The target was an XRE family transcriptional regulator from an unclassified Streptomyces.

Target sequence: MSTQRETTAEDRAHRDTAELGIPEIARFLQEQFSQRTVAYVAGIEDAKQVGRWCRGQNNPRFDSEFRLRTAFQVFRYIEECENRHVARAWMMGMNPQLEDSSPLQAIADDHFKEVMAAARSYRQGDL

Starting antibody Fv, with heavy and light chains each numbered sequentially: VH: EVQLVQSGAEVKKPGASVKVSCKASGFSKTVGIYHWVRQRPGQGLEWIGWINSIFLFPMFDPKFQGKARITVDASISTAYLELSRLRSDDTAVYYCSRKVLKYWGQGTLVTVSS VL: AVVMTQTPLSLPVTLGQPASISCKSSQSRLYSRGKPYLNWFQQRPGQSPKRLIYLLSKRDSGVPDRFSGSGSGTDFTLKISRVEAEDLGVYYCWQILFLLITFGQGTKLEIK

Backbone model:
């Protein structure tokens, strides 16, 4: 029961992410965290580039886009079982499963499998 | 050798504020999460909160919300705890900690007395 | 709110004998590898806390093998197989639940 429900929730988060354009994702992430934080997650030095993505003026490179989409997907996955404030704190906070790193730091480092595993563990508890 | 070095003891009057510093050195990365924990005389440990120095985002135990402020100056690898509206029961040793509470500063005694 | 309850609060022991400290959590959550992020500190008199056990049962570096942690659900135990004089101090359980850190009240280990 819980495994099927979490798989369905993960599929919903993935679909929602896939259906949005990068400007919408970038605007959402900027609102939740900040322009500087979005630049950090994307792996770019020029935070003003995030503004250009938000306005649809250009597109991030594939690796930056993948990181942003992963951050959005994970955020929405946690938000669905909690709330937006908890999701924000979870993404920026200490995660014992990620040792000294936060989920956003792990995404910036391309540790996507580890972040997804941490998100599933958080949401499902006793798996 | 990793170290967390805290500022010296403070004596304050009720109603005042105090700012305790915690300088990190010897870590492979000094950015990341800093915790603050206190220990009142003869009592156990109380977690105050953390800050992620990359995102400048703090989180607090509810009983310290609005009382404590945690900040970071990343240029000098230093975190700060500020407590406002001090009362006598805020008298305690205040510790900073890193790496999921593995490494600890030496503690800073804050005494609040009239 | 999550409450961590330790028993006993004071534990007088004889050197060379075993000691056992109980910790109960009002709630439980398992994280990575099916283990709770339940931890133990040791605080010797006049010193900062020292992390002893993490992730339920893993000893931190430099911690003697006479210390062991175990448990399941909401019930956890720290054992010392043979108490030595340097083991005097206060022992705290703690864990991360709902993004917050919660400590037990502490158990003072003292020699009879």
């Amino acid at each position: 029961m819980s495994t099927q429900r979490e798989t369905t929730a993960e599929d919903r988060a993935h679909r929602d992410t896939a259906e949005l354009g990068i400007p919408e994702i970038a605007r959402f992430l900027q609102e939740q965290f900040s322009q500087r934080t979005v630049a950090y997650v994307a792996g770019i030095e020029d935070a003003k580039q995030v503004g250009r993505w938000c306005r649809g003026q250009n597109n991030p490179r594939f690796d930056s886009e993948f990181r942003l989409r992963t951050a959005f997907q994970v955020f929405r996955y946690i938000e669905e079982c909690e709330n937006r404030h908890v999701a924000r704190a979870w993404m920026m906070g200490m995660n014992p499963q990620l040792e000294d790193s936060s989920p956003l730091q792990a995404i910036a480092d391309d540790h996507f499998k580890e972040v997804m595993a941490a998100a599933r563990s958080y949401r499902q508890g006793d798996l | 050798e990793v170290q967390l070095v805290q500022s010296g003891a403070e004596v304050k009057k009720p109603g005042a504020s105090v700012k305790v510093s915690c300088k990190a050195s010897g870590f492979s990365k000094t950015v990341g999460i800093y915790h603050w924990v206190r220990q009142r005389p003869g009592q156990g440990l109380e977690w105050i909160g953390w800050i992620n120095s990359i995102f400048l985002f703090p989180m607090f135990d509810p009983k310290f919300q609005g009382k404590a402020r945690i900040t970071v100056d990343a240029s000098i690898s230093t975190a700060y705890l500020e407590l406002s509206r001090l009362r006598s029961d805020d008298t305690a040793v205040y510790y900073c900690s890193r790496k999921v509470l593995k490494y600890w500063g030496q503690g800073t005694l804050v005494t609040v007395s009239s | 709110a999550v409450v961590m309850t330790q028993t006993p609060l004071s534990l007088p022991v004889t050197l060379g004998q075993p000691a056992s400290i109980s910790c109960k959590s009002s709630q439980s959550r398992l994280y990575s590898r099916g283990k709770p992020y339940l931890n133990w500190f040791q605080q010797r008199p006049g010193q900062s806390p020292k992390r002893l056990i993490y992730l339920l049962s893993k000893r931190d570096s430099g911690v003697p093998d006479r210390f062991s942690g175990s448990g399941s659900g909401t019930d956890f135990t720290l054992k010392i197989s043979r108490v030595e004089a340097e083991d005097l101090g206060v022992y705290y359980c703690w864990q991360i639940l709902f993004l917050l850190i919660t400590f037990g009240q502490g158990t003072k280990l003292e020699i009879k």

Every structure and binding effect described here was predicted by computation, not measured.

Introducing heavy Val100 to Ile, light Arg29 to Pro, light Ser32 to Gly and light Tyr37 to Gly into the binder sharply lowered its predicted affinity. Heavy Val100 had rested against target Met94, and light Tyr37 against target Pro96 and Gln97, but the variant could not be placed reliably on the target. Losing the aromatic ring or altering the flexibility of CDR-L1 may have hurt, though no single replacement could be blamed. The starting design remained the incumbent, the best design so far.

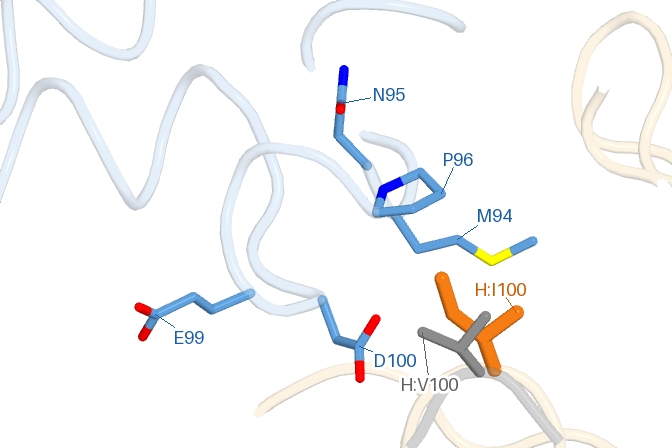
Heavy Val100 to Ile, with the old side chain gray, the new one orange, and target Met94, Asn95, Pro96, Glu99 and Asp100 blue. Here and below, any dashes link polar atoms that lie close in one sampled model; only those that persist from model to model count as bonds in the text.

When introduced into this binder, heavy Ile54 to Leu had no appreciable effect on predicted binding. Both residues at this CDR-H2 position lay against target Tyr40 and Gln105, as might be expected of hydrophobic side chains of equal size. The incumbent stayed.

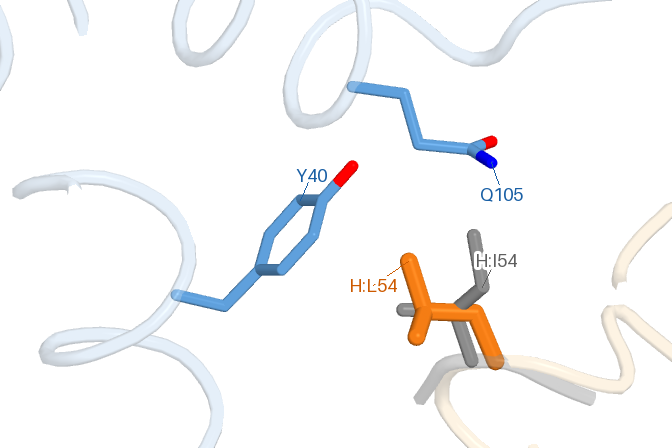
Heavy Ile54 to Leu beside target Tyr40 and Gln105.

With light Ile96 to Thr, predicted binding held steady. In CDR-L3, isoleucine had touched target Met94 and Pro96, whereas the smaller, more polar threonine reached only Met94. Elsewhere, heavy Lys29 formed a salt bridge with target Asp109. The replacement was not kept.

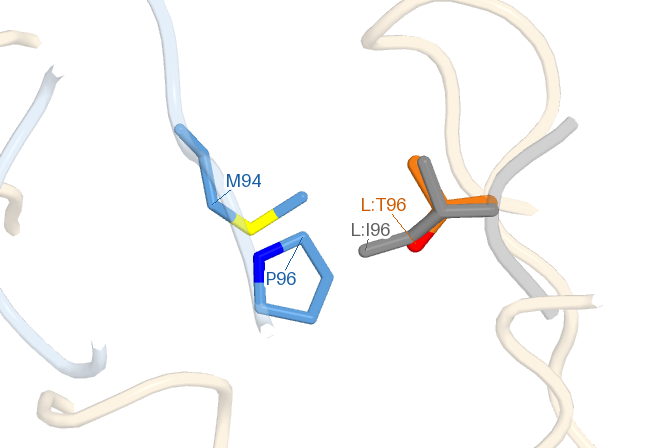
Light Ile96 to Thr beside target Met94 and Pro96.

Under heavy His35 to Tyr, the modelled interaction was undisturbed. Tyrosine preserved this CDR-H1 position's contact with target Met94 and added a hydrogen bond to target Asp100. However, heavy Lys99 lost its salt bridge to that same aspartate, so gains and losses may have cancelled. His35 was retained.

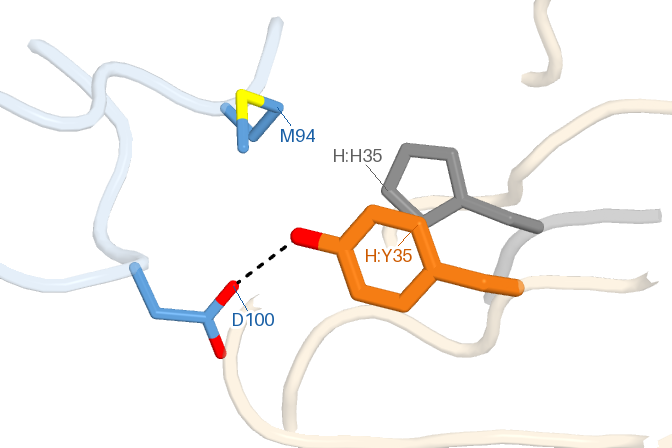
Heavy His35 to Tyr beside target Met94 and Asp100.

Introducing heavy Tyr34 to Phe left the predicted affinity about where it was. Neither ring made lasting contact with the target, so the missing hydroxyl had no interface role to lose. The incumbent was unchanged.

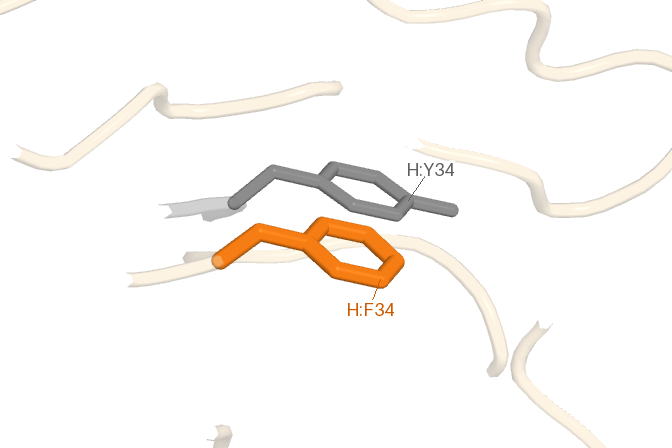
Heavy Tyr34 to Phe, with no target residue near enough to draw.

When introduced together, heavy Asn52 to Tyr, Met59 to Gly, Lys99 to Ile and Val100 to Gln severely impaired predicted binding. Asn52 had hydrogen-bonded to the backbone of target Met92 and to target Gln105. The bulkier tyrosine engaged target Ser102 and Gln105 but gave up Met92. Gly59 lost a glancing contact with target Ala89, Ile99 could not form a salt bridge with target Asp100, and Gln100 added a hydrogen bond to the backbone of target Pro96.

The binder also shifted, separating heavy Ile54 and Phe55 from target Gln105, and heavy Phe57 from target Ala89. The new polar contacts apparently did not make up for disturbed CDR-H2 packing, and the variant was dropped.

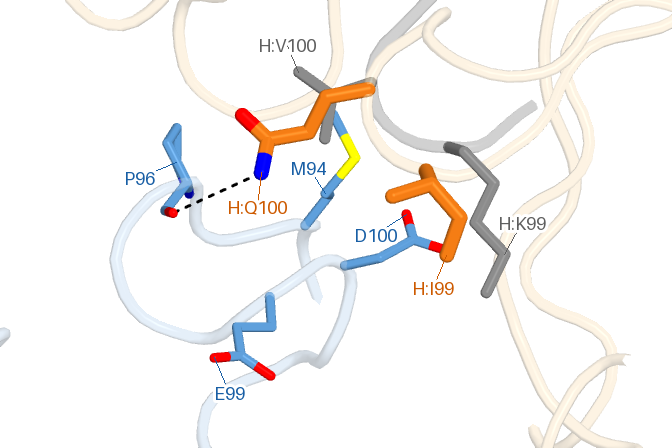
Heavy Val100 to Gln and Lys99 to Ile near target Met94, Pro96, Glu99 and Asp100.

With heavy Ile54 to Met, computed binding was essentially unchanged. The flexible methionine stayed against target Tyr40 but let go of Gln105, suggesting that the latter contact was dispensable at this position. The incumbent stood.

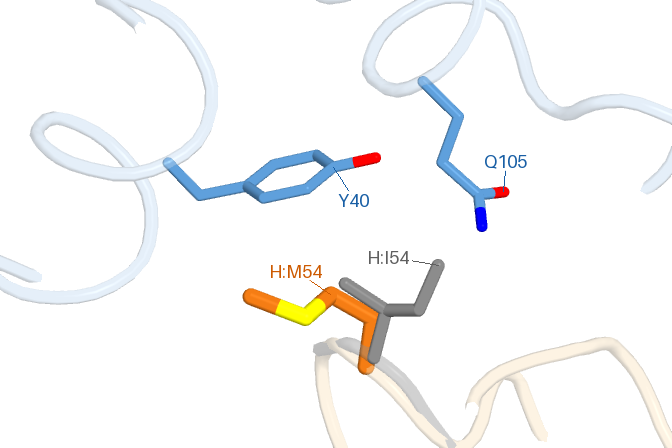
Heavy Ile54 to Met beside target Tyr40 and Gln105.

After heavy Ile54 to Phe, the predicted interaction was about as strong as before. The ring met target Arg36 and Tyr40 in place of Tyr40 and Gln105. The binder moved, heavy Phe55 lost touch with Tyr40, and heavy Arg98 took over from Lys99 in pairing with target Asp100. Position 54 seemed to tolerate varied hydrophobic shapes without rewarding extra bulk, and Ile54 stayed.

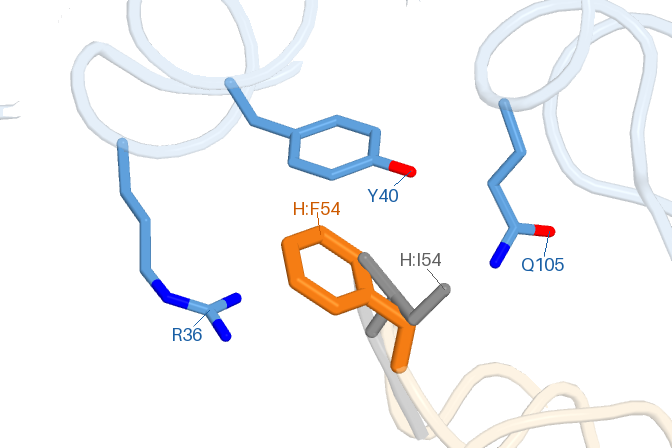
Heavy Ile54 to Phe among target Arg36, Tyr40 and Gln105.

Introducing light Ile96 to Val raised the binder's predicted affinity. Valine touched target Met94 and Pro96, just as isoleucine had. The salt bridge from heavy Lys29 to target Asp109 appeared again, but it had also accompanied neutral variants, so the contacts did not explain the gain. Perhaps valine fitted more comfortably than isoleucine while offering the fully nonpolar surface that threonine lacked. This variant became the incumbent.

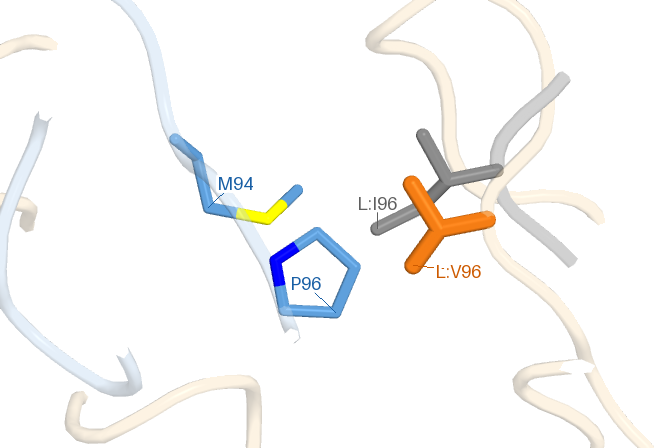
Light Ile96 to Val beside target Met94 and Pro96.

When introduced into the new incumbent, heavy Ile54 to Leu again made no real difference to predicted binding. Leucine kept the contacts with target Tyr40 and Gln105. Heavy Ile33 gained a backbone hydrogen bond to target Asp100, while heavy Phe55 slipped off target Tyr40. The variant was set aside.

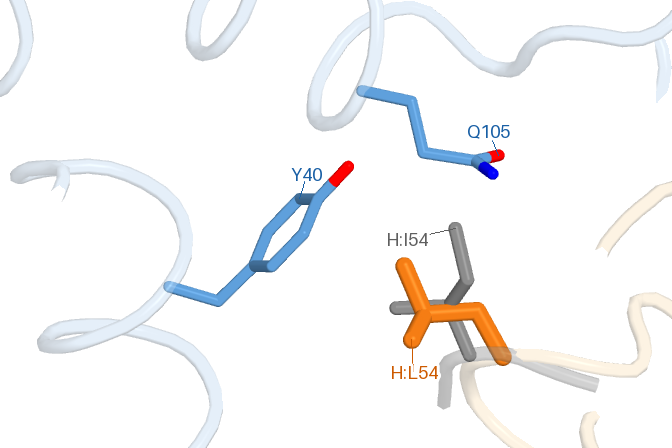
Heavy Ile54 to Leu next to target Tyr40 and Gln105.

With light Leu30 to Ile, Ser32 to Asp, Tyr37 to Phe and Leu99 to Asn, predicted binding weakened. Positions 30 and 32 had no stable target contact before or after, and Phe37 kept target Pro96 while also reaching Gln97. In CDR-L3, Leu99 had nestled against target Ala89 and Trp90, whereas asparagine offered only a hydrogen bond to the Ala89 backbone. Heavy Trp50 also lost target Met94, and heavy Phe55 lost target Gln105. Putting a polar group on a hydrophobic patch was a plausible cause, although it was not tested alone. None of these replacements was kept.

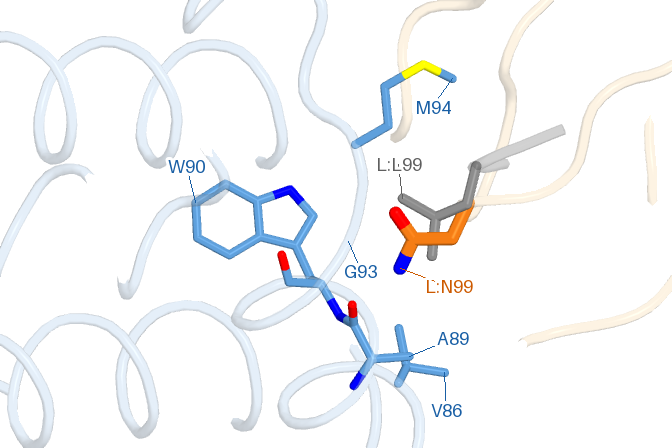
Light Leu99 to Asn near target Val86, Ala89, Trp90, Gly93 and Met94.

Due to heavy Thr30 to Arg, heavy Gly32 to Ser, heavy Ile54 to Leu and light Tyr31 to Arg, the modelled interaction was reinforced. Thr30 had made no lasting contact, but Arg30 hydrogen-bonded through its backbone to target Gln105 and displaced heavy Lys29 as the salt-bridge partner of target Asp109. Where Gly32 had only grazed Gln105, Ser32 formed a hydrogen bond with it. Leu54 kept the old contacts, and light position 31 remained unengaged.

Since Leu54 alone had been neutral, the polar links from CDR-H1 were the likelier explanation, though neither was isolated. All four replacements passed into the new incumbent.

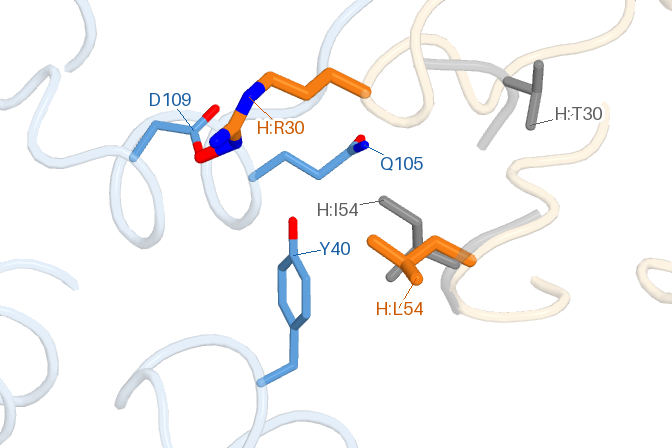
Heavy Ile54 to Leu and Thr30 to Arg with target Tyr40, Gln105 and Asp109.

Introducing heavy Phe55 to Ile greatly lowered predicted affinity. The CDR-H2 phenylalanine had filled a site formed by target Thr37, Tyr40, Met92, Leu104 and Gln105. Isoleucine reached only Met92, and heavy Asn52 lost its hydrogen bond to Gln105. Hydrophobicity alone was apparently insufficient, because a short, branched side chain could not span the site as the broad ring did. Phe55 was retained.

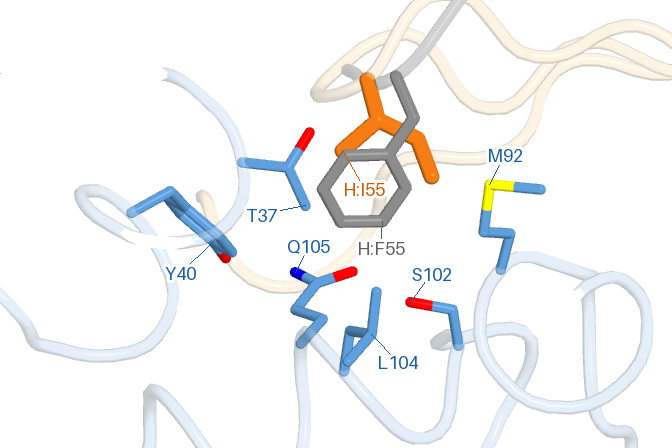
Heavy Phe55 to Ile among target Thr37, Tyr40, Met92, Ser102, Leu104 and Gln105.

When introduced into the incumbent, light Lys35 to Ile had little effect on predicted binding. The CDR-L1 lysine had lain along target Gly125 and Asp126, while isoleucine merely brushed Asp126. Heavy Asn52 again lost its bond to target Gln105, here without evident cost, which suggested that lost packing was the main problem with Ile55. The incumbent stayed.

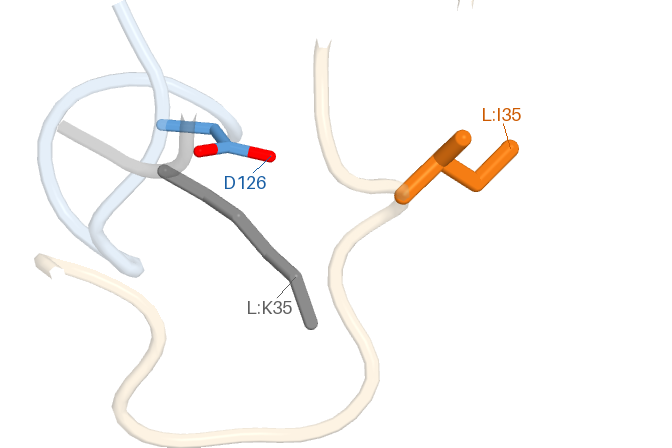
Light Lys35 to Ile near target Asp126, with the old binder laid onto the new pose.

With light Leu38 to Tyr, predicted binding improved. Neither residue had a sustained contact with the target, so any benefit was presumably indirect. Light Lys35 now reached target Ser121 and light Leu99 reached target Gly93, while heavy Val100 left target Glu99. The larger ring may have repositioned the neighboring loops. This variant became the incumbent.

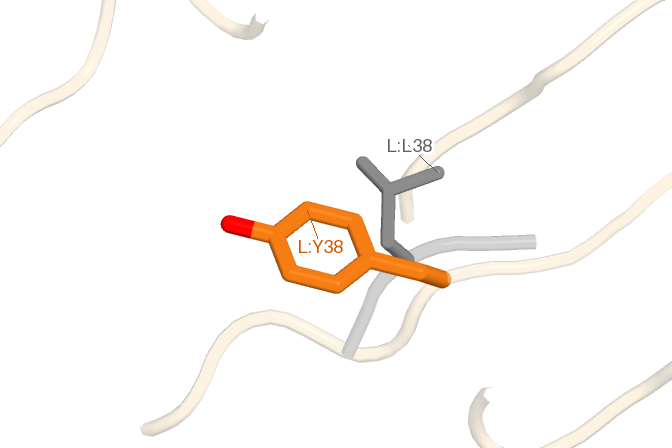
Light Leu38 to Tyr, with no target residue close enough to show.

Following light Leu55 to Ile, the computed interaction was undisturbed overall. Both isomers at this CDR-L2 position leaned against target Pro96. Heavy Val100 lost its contacts with target Asp100 as heavy Val31 came to touch that residue. The replacement was not adopted.

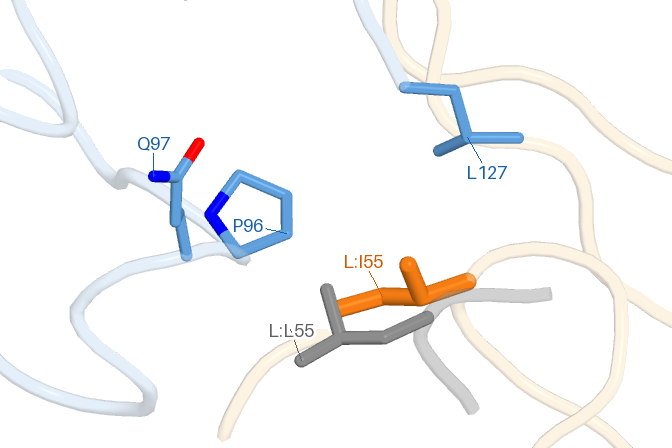
Light Leu55 to Ile near target Pro96, Gln97 and Leu127.

The best design overall carried heavy Arg30, Ser32 and Leu54 with light Arg31, Tyr38 and Val96. It was predicted to bind far better than the starting design, through a confidently modelled interface.

Final sequence: VH: EVQLVQSGAEVKKPGASVKVSCKASGFSKRVSIYHWVRQRPGQGLEWIGWINSLFLFPMFDPKFQGKARITVDASISTAYLELSRLRSDDTAVYYCSRKVLKYWGQGTLVTVSS VL: AVVMTQTPLSLPVTLGQPASISCKSSQSRLRSRGKPYYNWFQQRPGQSPKRLIYLLSKRDSGVPDRFSGSGSGTDFTLKISRVEAEDLGVYYCWQVLFLLITFGQGTKLEIK

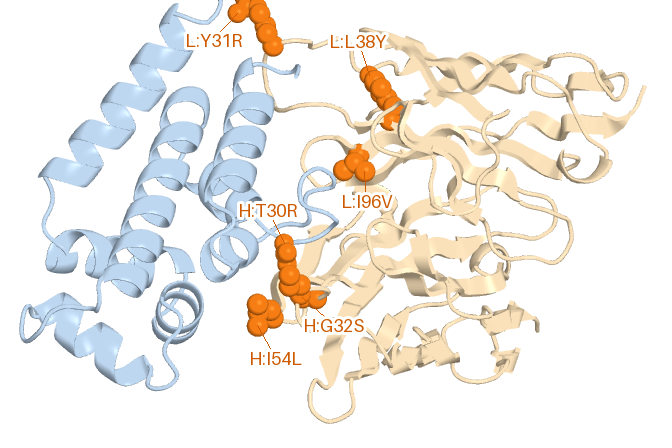
The final complex, with the target pale blue, the binder pale orange and side chains that differ from the start as orange spheres.

Against this target, the predictions favored a hydrophobic center with polar links at its edge. The clearest requirement was the ring of heavy Phe55, seated among target Thr37, Tyr40, Met92, Leu104 and Gln105, while neighboring heavy position 54 accepted every hydrophobic residue tried. Target Met94 and Pro96 were covered by residues that included heavy Ile33, His35, Trp50 and Val100 and light Tyr37 and Val96, with small, nonpolar valine preferred at light 96. Tyrosine was favored at light 38, away from direct contact.

On the weaker evidence of combined replacements, the predictions also favored heavy Arg30 facing target Asp109, heavy Ser32 facing target Gln105, a compact heavy Asn52 at the target Met92 backbone, and a hydrophobic light Leu99 beside target Ala89. They argued against shrinking heavy Phe55 and, less certainly, against stripping light Tyr37 of its ring or trading established packing for new hydrogen bonds.